The binder covers a helical face of a HEAT repeat domain-containing protein from Eubacteriales. Charged side chains line much of this surface, with small polar and aliphatic ones between them.

Target sequence: MTDRRYSMSKTDKIEKLVKRAKSEKIIAFVNDKDPEVRKAAIAALGKLSDDKAVNTLIELLRNSDPDTRIDAVKALGDMALRERKEPQSKTHLQYLRNTEKDEKVLEAISDTLTIISNISRSGNA

The binder is a 114-residue nanobody, numbered sequentially along its chain rather than by an antibody scheme.

Starting sequence: QVQLVESGGGLVQVGGSLRLSCVVSGSVSITADIGWYRQAPGKRREMVADIIGDVPPYYAGSVKGRFTISRDNAKKTSYLQMNNVKPEDTGVYYCRLFDRKGYWGQGTQVTVSS

Predicted structure:
Amino acid sequence: MTDRRYSMSKTDKIEKLVKRAKSEKIIAFVNDKDPEVRKAAIAALGKLSDDKAVNTLIELLRNSDPDTRIDAVKALGDMALRERKEPQSKTHLQYLRNTEKDEKVLEAISDTLTIISNISRSGNA
Amino acid sequence: QVQLVESGGGLVQVGGSLRLSCVVSGSVSITADIGWYRQAPGKRREMVADIIGDVPPYYAGSVKGRFTISRDNAKKTSYLQMNNVKPEDTGVYYCRLFDRKGYWGQGTQVTVSS
Repeated sequence: MTDRRYSMSKTDKIEKLVKRAKSEKIIAFVNDKDPEVRKAAIAALGKLSDDKAVNTLIELLRNSDPDTRIDAVKALGDMALRERKEPQSKTHLQYLRNTEKDEKVLEAISDTLTIISNISRSGNA
Repeated sequence: QVQLVESGGGLVQVGGSLRLSCVVSGSVSITADIGWYRQAPGKRREMVADIIGDVPPYYAGSVKGRFTISRDNAKKTSYLQMNNVKPEDTGVYYCRLFDRKGYWGQGTQVTVSS
């Protein structure tokens, strides 16, 4: 271990970047070597509303790592729930599940599509 | 409480057809988001099909073209039409409501015989 204990942790930096809505800087952590940092960055993008955050999460739906795909799926769901409107990502989730083979990713997609559908039902009530 | 009851299972010959039903009762949306799963002896439970909101239904590759999922929202019922059944289709079939809690039925046995 080097002098990393004297600097702000990457997850602490990501939290500060969310408060300042710095999507491009958070995106830089999406490919970090540390899986905890990658997971935190992806979740952080789900707390933002700009096009760069949305497009990054949609691209991650094609990532080779199923855990990354799950994280992106859940982050898109969180974004949709907070914005309370039918997101453009719905179509991307529909297409992903047609080729997806990982059972946990498939379950995450189904759970997220249910969240999105409930937004429409609440809006129609 | 939410309850799910599967029915329509039984013995079916290879190449035959069978229709499963899943009736949902309790406090649920009029549009029920239902998944069908199956578990063969000694294997993990696997997703077979689901029908969620207004999106096209999902089918596992092993059943695509042979099984059809549908629902009748007024009756809170999902149907799984199983055509051209194979020995691999033998197992217990479960329906699941895609709600935050993920309610499950008790299952209905399907046995494919030659």

Every structure and outcome here comes from computation, not from measured binding. Each step modifies the incumbent, the best design so far, and is judged against it.

## Step 1: P56W

For the binder in complex with the target, P56W is predicted to reduce affinity sharply. In the incumbent, P56 in CDR2 makes a backbone hydrogen bond to target R97. The variant cannot be placed reliably, so its contacts are unknown. Proline may hold the loop in a shape that a bulky, less constrained tryptophan does not preserve.

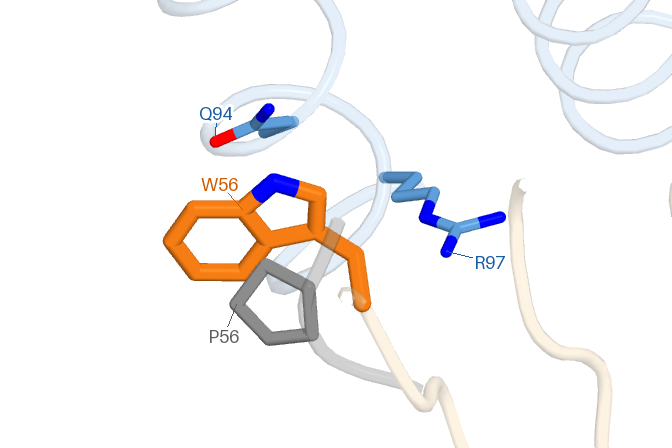
P56W is overlaid on the earlier pose near target Q94 and R97, with the old side chain gray, the new one orange and target residues blue. In every panel, a dashed line is a polar contact in that particular model; the text counts only contacts that most of the models share.

## Step 2: I52R

Against this target, I52R is computed to be strongly unfavorable. The CDR2 isoleucine rests against target S110, L113 and T114, and with arginine no dependable binding mode emerges. A long, charged side chain probably fits poorly on this small, uncharged patch.

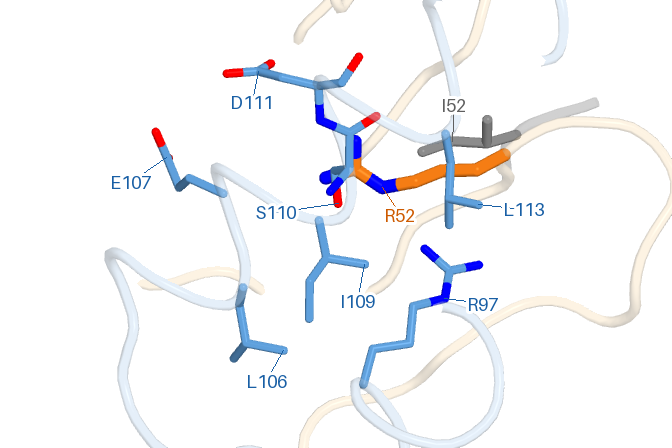
I52R is laid onto the earlier pose among target residues including R97, S110, D111 and L113.

## Step 3: D33W/I52R/V55N/Y58H

Versus the incumbent, D33W/I52R/V55N/Y58H is predicted to be a much weaker binder. D33 in CDR1 ordinarily touches target T114 and forms a salt bridge with R121. In CDR2, V55 meets target Q94 and L113, while Y58 lies against R97 and L106. The variant's placement is uncertain. I52R is damaging enough alone that this result says little about the other changes.

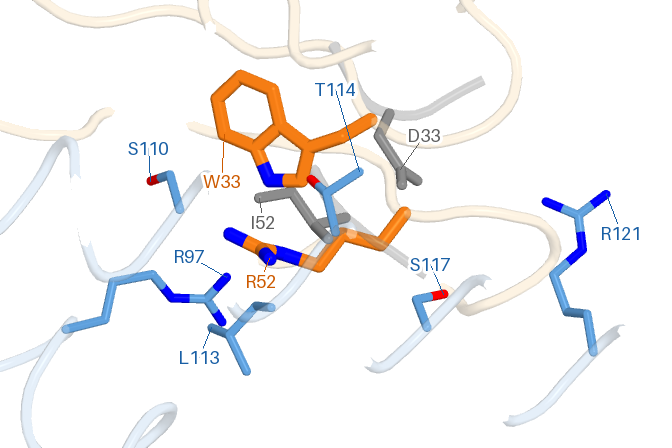
I52R and D33W are shown with target R97, S110, L113, T114, S117 and R121.

## Step 4: D33G/V55I/P57I/Y58F

In the modelled complex, D33G/V55I/P57I/Y58F lowers affinity substantially and yields no trustworthy pose. Glycine removes the side chain that pairs with target R121, and isoleucine replaces a CDR2 proline that only grazes target R97. The changes at binder positions 55 and 58 are chemically modest. Altered loop geometry is a plausible cause, but no single change can be blamed.

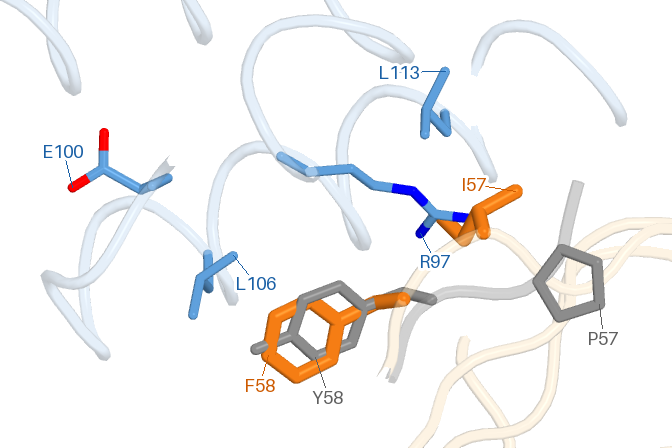
Y58F and P57I are superimposed on the earlier pose beside target R97, E100, L106 and L113.

## Step 5: T31Y/P56E

The prediction for T31Y/P56E is heavily unfavorable. T31 in CDR1 leans on target R121, and P56 supplies the backbone bond to target R97. Neither replacement can be placed with confidence. Glutamate might seem a natural partner for R97, but this result, like step 1, is consistent with a need for proline. The tyrosine could also contribute.

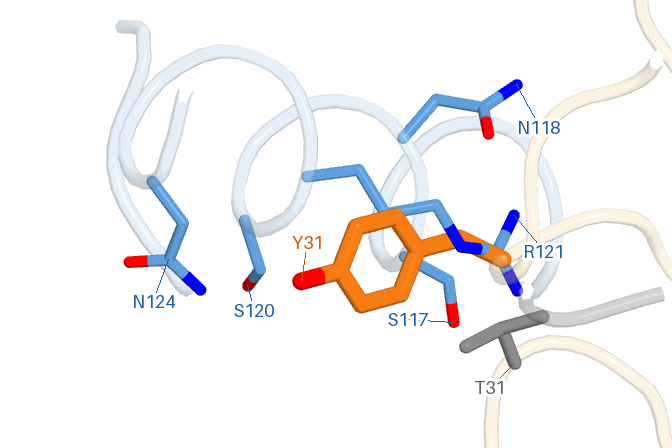
T31Y is overlaid on the earlier pose near target S117, N118, S120, R121 and N124.

## Step 6: T31Q/I52S/G53H/R96S

T31Q/I52S/G53H/R96S probably binds far more weakly than the incumbent. R96 in CDR3 forms salt bridges with target E107 and D111, which serine cannot reproduce, and I52S strips away nonpolar surface. Binder T31 and G53 sit near target R121, the glycine also brushing S117. No reliable complex is obtained. The lost charge and packing are reasonable suspects, though neither is isolated.

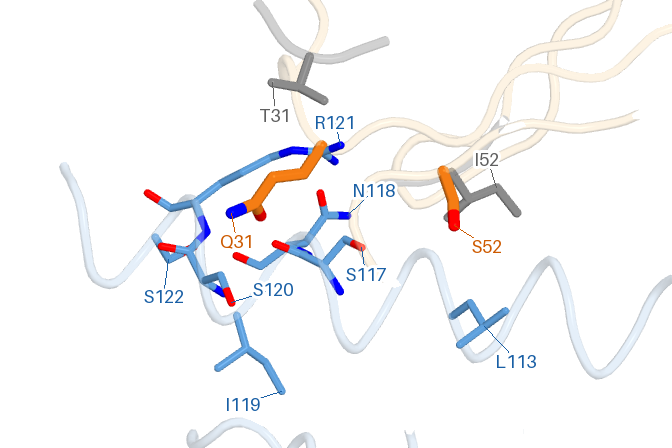
I52S and T31Q are laid onto the earlier pose with target residues including L113, S117, N118 and R121.

## Step 7: Y58D

With the binder on its target, Y58D is expected to cost a great deal of affinity. The tyrosine ring covers target R97 and L106, whereas the aspartate variant has no well-defined placement. A short carboxylate apparently cannot replace a broad ring here, even with an arginine nearby.

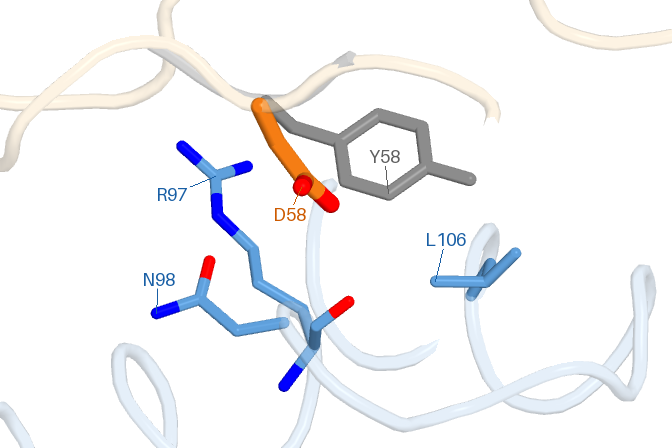
Y58D is superimposed on the earlier pose beside target R97, N98 and L106.

## Step 8: D33N/Y58F

D33N/Y58F is favorable in the prediction and becomes the incumbent. Binder N33 still touches target T114 but gives up the salt bridge to R121. F58 keeps the ring contacts with target R97 and L106, suggesting that the hydroxyl is dispensable. Neutral asparagine may be easier to bury than aspartate, but the contacts do not explain the gain, and the credit belongs to the pair.

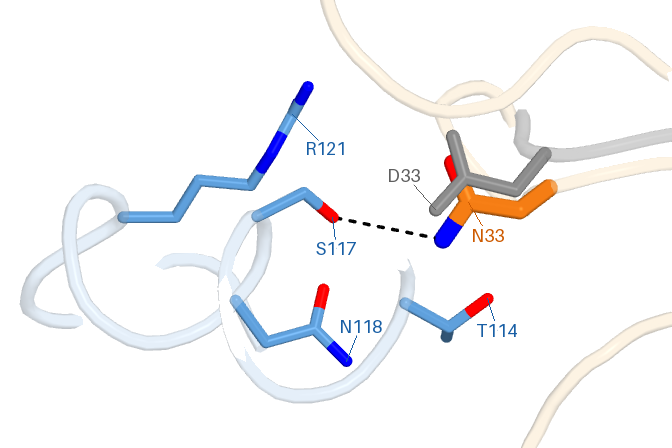
D33N is shown with target T114, S117, N118 and R121.

## Step 9: I52Y

Compared with the new incumbent, I52Y is probably the weaker binder. Isoleucine here contacts target S110 and L113, while tyrosine reaches L113, T114 and S117, and the pose moves. Binder N33 gains a hydrogen bond to target T114, and F98 picks up D111 and I115. However, binder M47 loses its backbone bond to target E103, and V55 leaves Q94. The larger ring may push the nanobody out of its preferred seat.

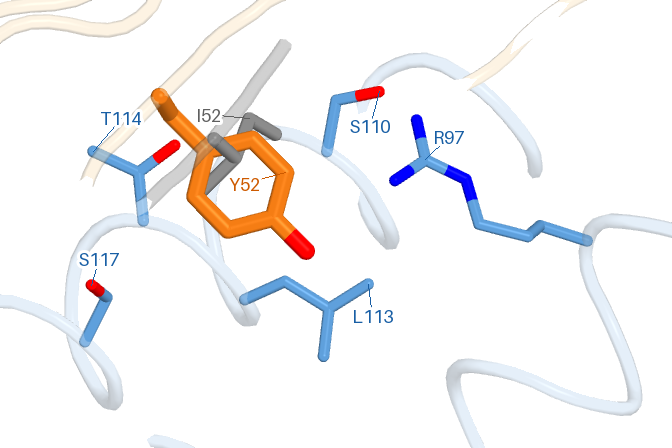
I52Y is shown among target R97, S110, L113, T114 and S117.

## Step 10: T31D

In the complex, T31D is predicted to enhance affinity, and it is carried forward. By now the CDR1 threonine only skims target R121. Aspartate lies against that arginine and adds a salt bridge and a backbone hydrogen bond. The gain likely comes from giving R121 an acidic partner, which it has lacked since D33N.

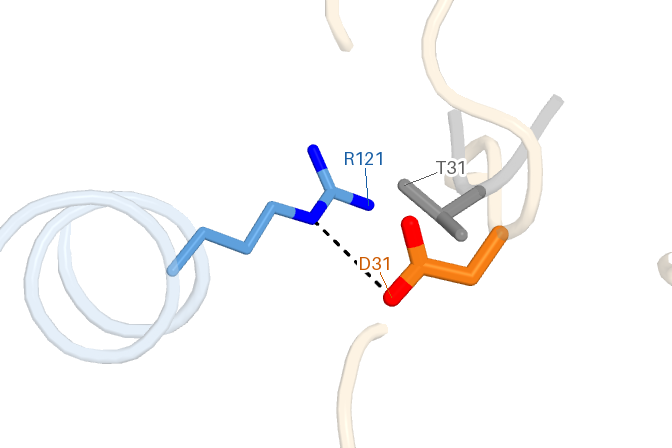
T31D is shown next to target R121.

## Step 11: V28I/S29G/A32S/G102P

Modelled against the target, V28I/S29G/A32S/G102P is favorable, and all four changes are kept. In CDR1, S29G gives up contact with target R121, while the new S32 lightly touches T114, N118 and R121. Binder positions 28 and 102, the latter in CDR3, make no persistent contact before or after.

The nanobody also resettles. Its framework residues Y37 and E46 meet target E107 and E103, and F98 trades target S110 for D111. Binder D54 loses its salt bridge to target K90, and V55 leaves L113. The benefit may come indirectly through loop shape, and cannot be assigned to one change.

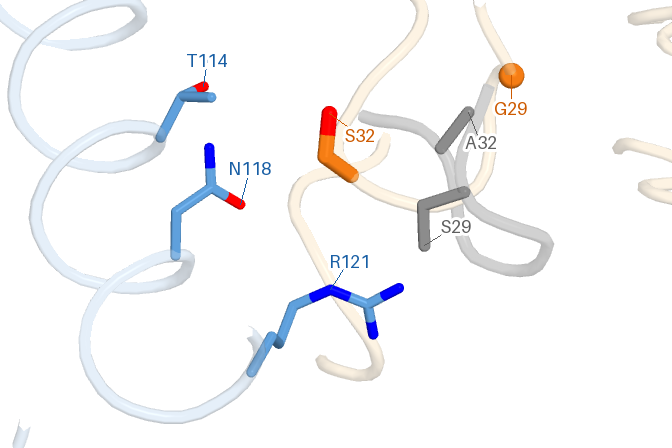
A32S and S29G are shown with target T114, N118 and R121.

## Step 12: I52V/G53F/F58L/F98V

Relative to the incumbent, I52V/G53F/F58L/F98V is expected to bind much more weakly. It shortens binder I52, removes the ring over target R97, and removes the CDR3 ring covering target D111, T114 and I115. It also adds bulk near target S117 and R121. With no credible pose to inspect, the combined loss of packing is only a plausible explanation.

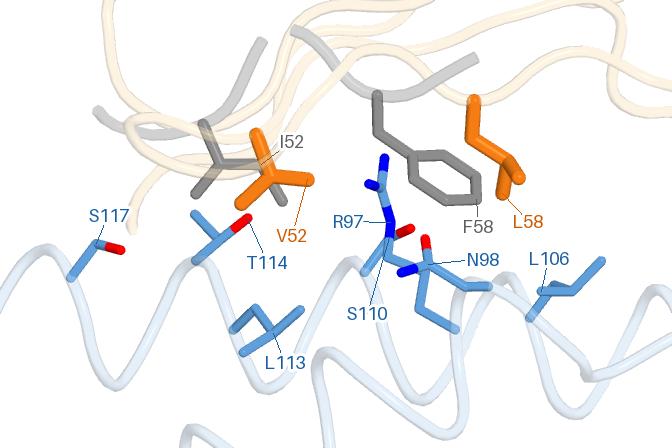
I52V and F58L are shown with target residues including R97, L106, L113 and T114.

## Step 13: N33S/I52V

For the bound nanobody, N33S/I52V is computed to be affinity-reducing. S33 keeps contact with target T114 and adds a hydrogen bond to it. V52 retains target L113 and T114 but no longer reaches S110. Elsewhere, binder D31 meets target N118 and P56 regains its backbone bond to R97. The added bonds do not rescue the design. Valine may underfill the site, although the serine could share responsibility.

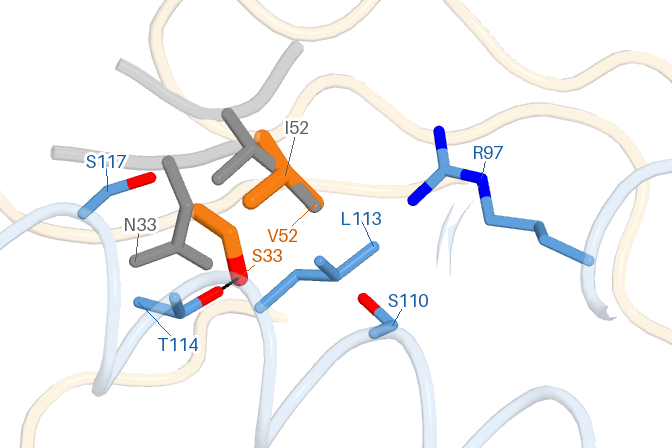
I52V and N33S are shown near target R97, S110, L113, T114 and S117.

## Step 14: G53R

G53R is predicted to be favorable against the target and joins the incumbent. The CDR2 glycine is only marginally in contact with target S117 and R121. Arginine hydrogen-bonds to target N118 and lies along R121. These contacts seem to outweigh the closeness of like charges, perhaps because binder D31 offers a countercharge in the same region.

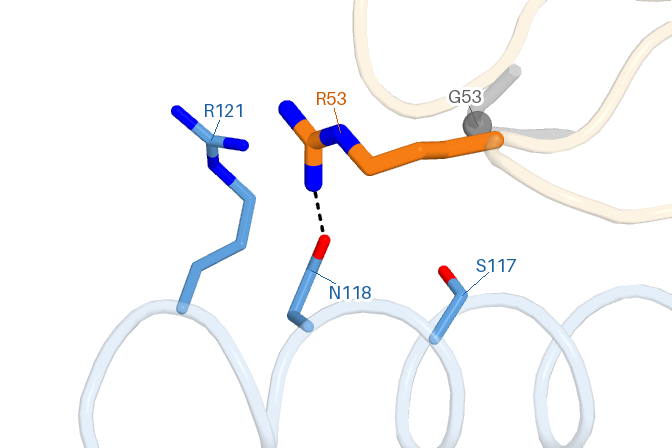
G53R is shown with target S117, N118 and R121.

## Step 15: D50S/I52V/D54N/F58I

Versus the incumbent, D50S/I52V/D54N/F58I is probably a far weaker binder. D50 in CDR2 forms a salt bridge with target R97 and a hydrogen bond with S110. The variant removes that carboxylate and the F58 ring beside R97, trims I52, and neutralizes D54, which now only grazes target K90. Its position on the target is unresolved. Weakening both partners of R97 may matter, but the changes cannot be separated here.

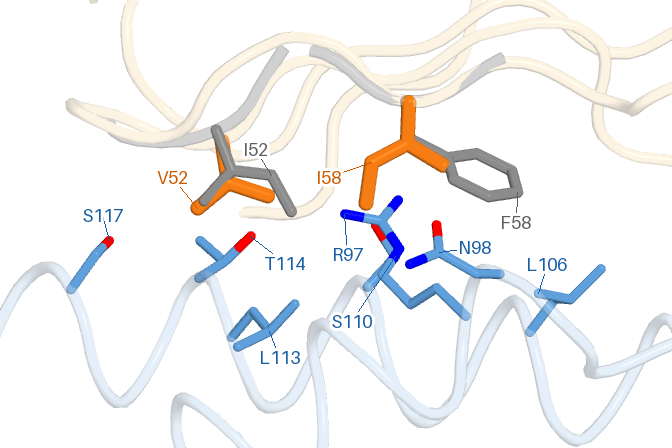
I52V and F58I are overlaid on the earlier pose among target residues including R97, L106, S110 and L113.

## Step 16: D50S

In complex with the target, D50S alone brings a large predicted drop in affinity. Serine makes only faint contact with target R97 and S110, losing the salt bridge and hydrogen bond. Binder F98 also comes away from target D111 and I115. New hydrogen bonds from binder N33 and R53 to target S117, and from Y37 to E107, do not compensate. D50 appears to be an anchor, and its loss could suffice to explain step 15.

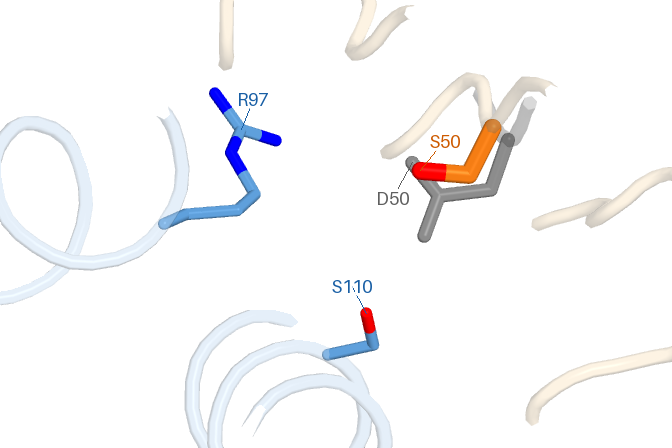
D50S is shown beside target R97 and S110.

## What the target wants

The best design is the incumbent from step 14, carrying V28I/S29G/T31D/A32S/D33N/G53R/Y58F/G102P. It is predicted to bind far better than the start, with a confidently modelled interface.

Final sequence: QVQLVESGGGLVQVGGSLRLSCVVSGSIGIDSNIGWYRQAPGKRREMVADIIRDVPPFYAGSVKGRFTISRDNAKKTSYLQMNNVKPEDTGVYYCRLFDRKPYWGQGTQVTVSS

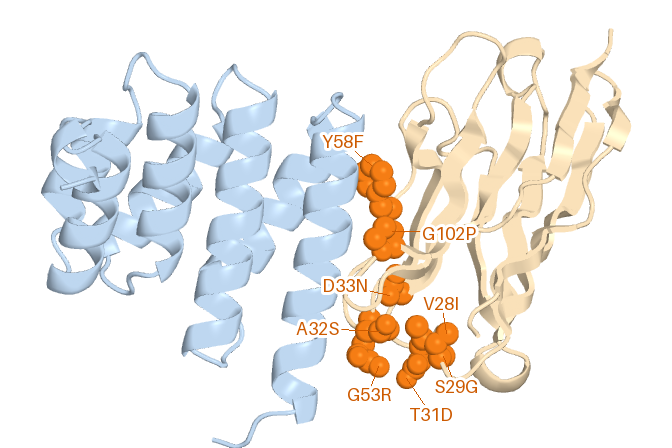
The whole final complex is shown with the target pale blue, the binder pale orange and side chains that differ from the start as orange spheres.

The predictions favor meeting target R97 with an aspartate at binder position 50 and an aromatic ring at 58, with proline retained at 56. For the target patch of S110, L113 and T114, they favor isoleucine at 52, since every variant with a larger, smaller or charged residue there fares worse. Near target N118 and R121, they favor aspartate at 31 and arginine at 53. Asparagine at 33 is supported only together with Y58F.

Binder R96 pairs with target E107 and D111, and F98 covers D111, T114 and I115. Both look worth keeping, though neither is changed alone. Framework Y37 and M47 extend the interface over target E103, L106 and E107.

The predictions argue against removing the charge at 50, placing an acid at 58 or a tryptophan at 56, and trading close packing for extra hydrogen bonds.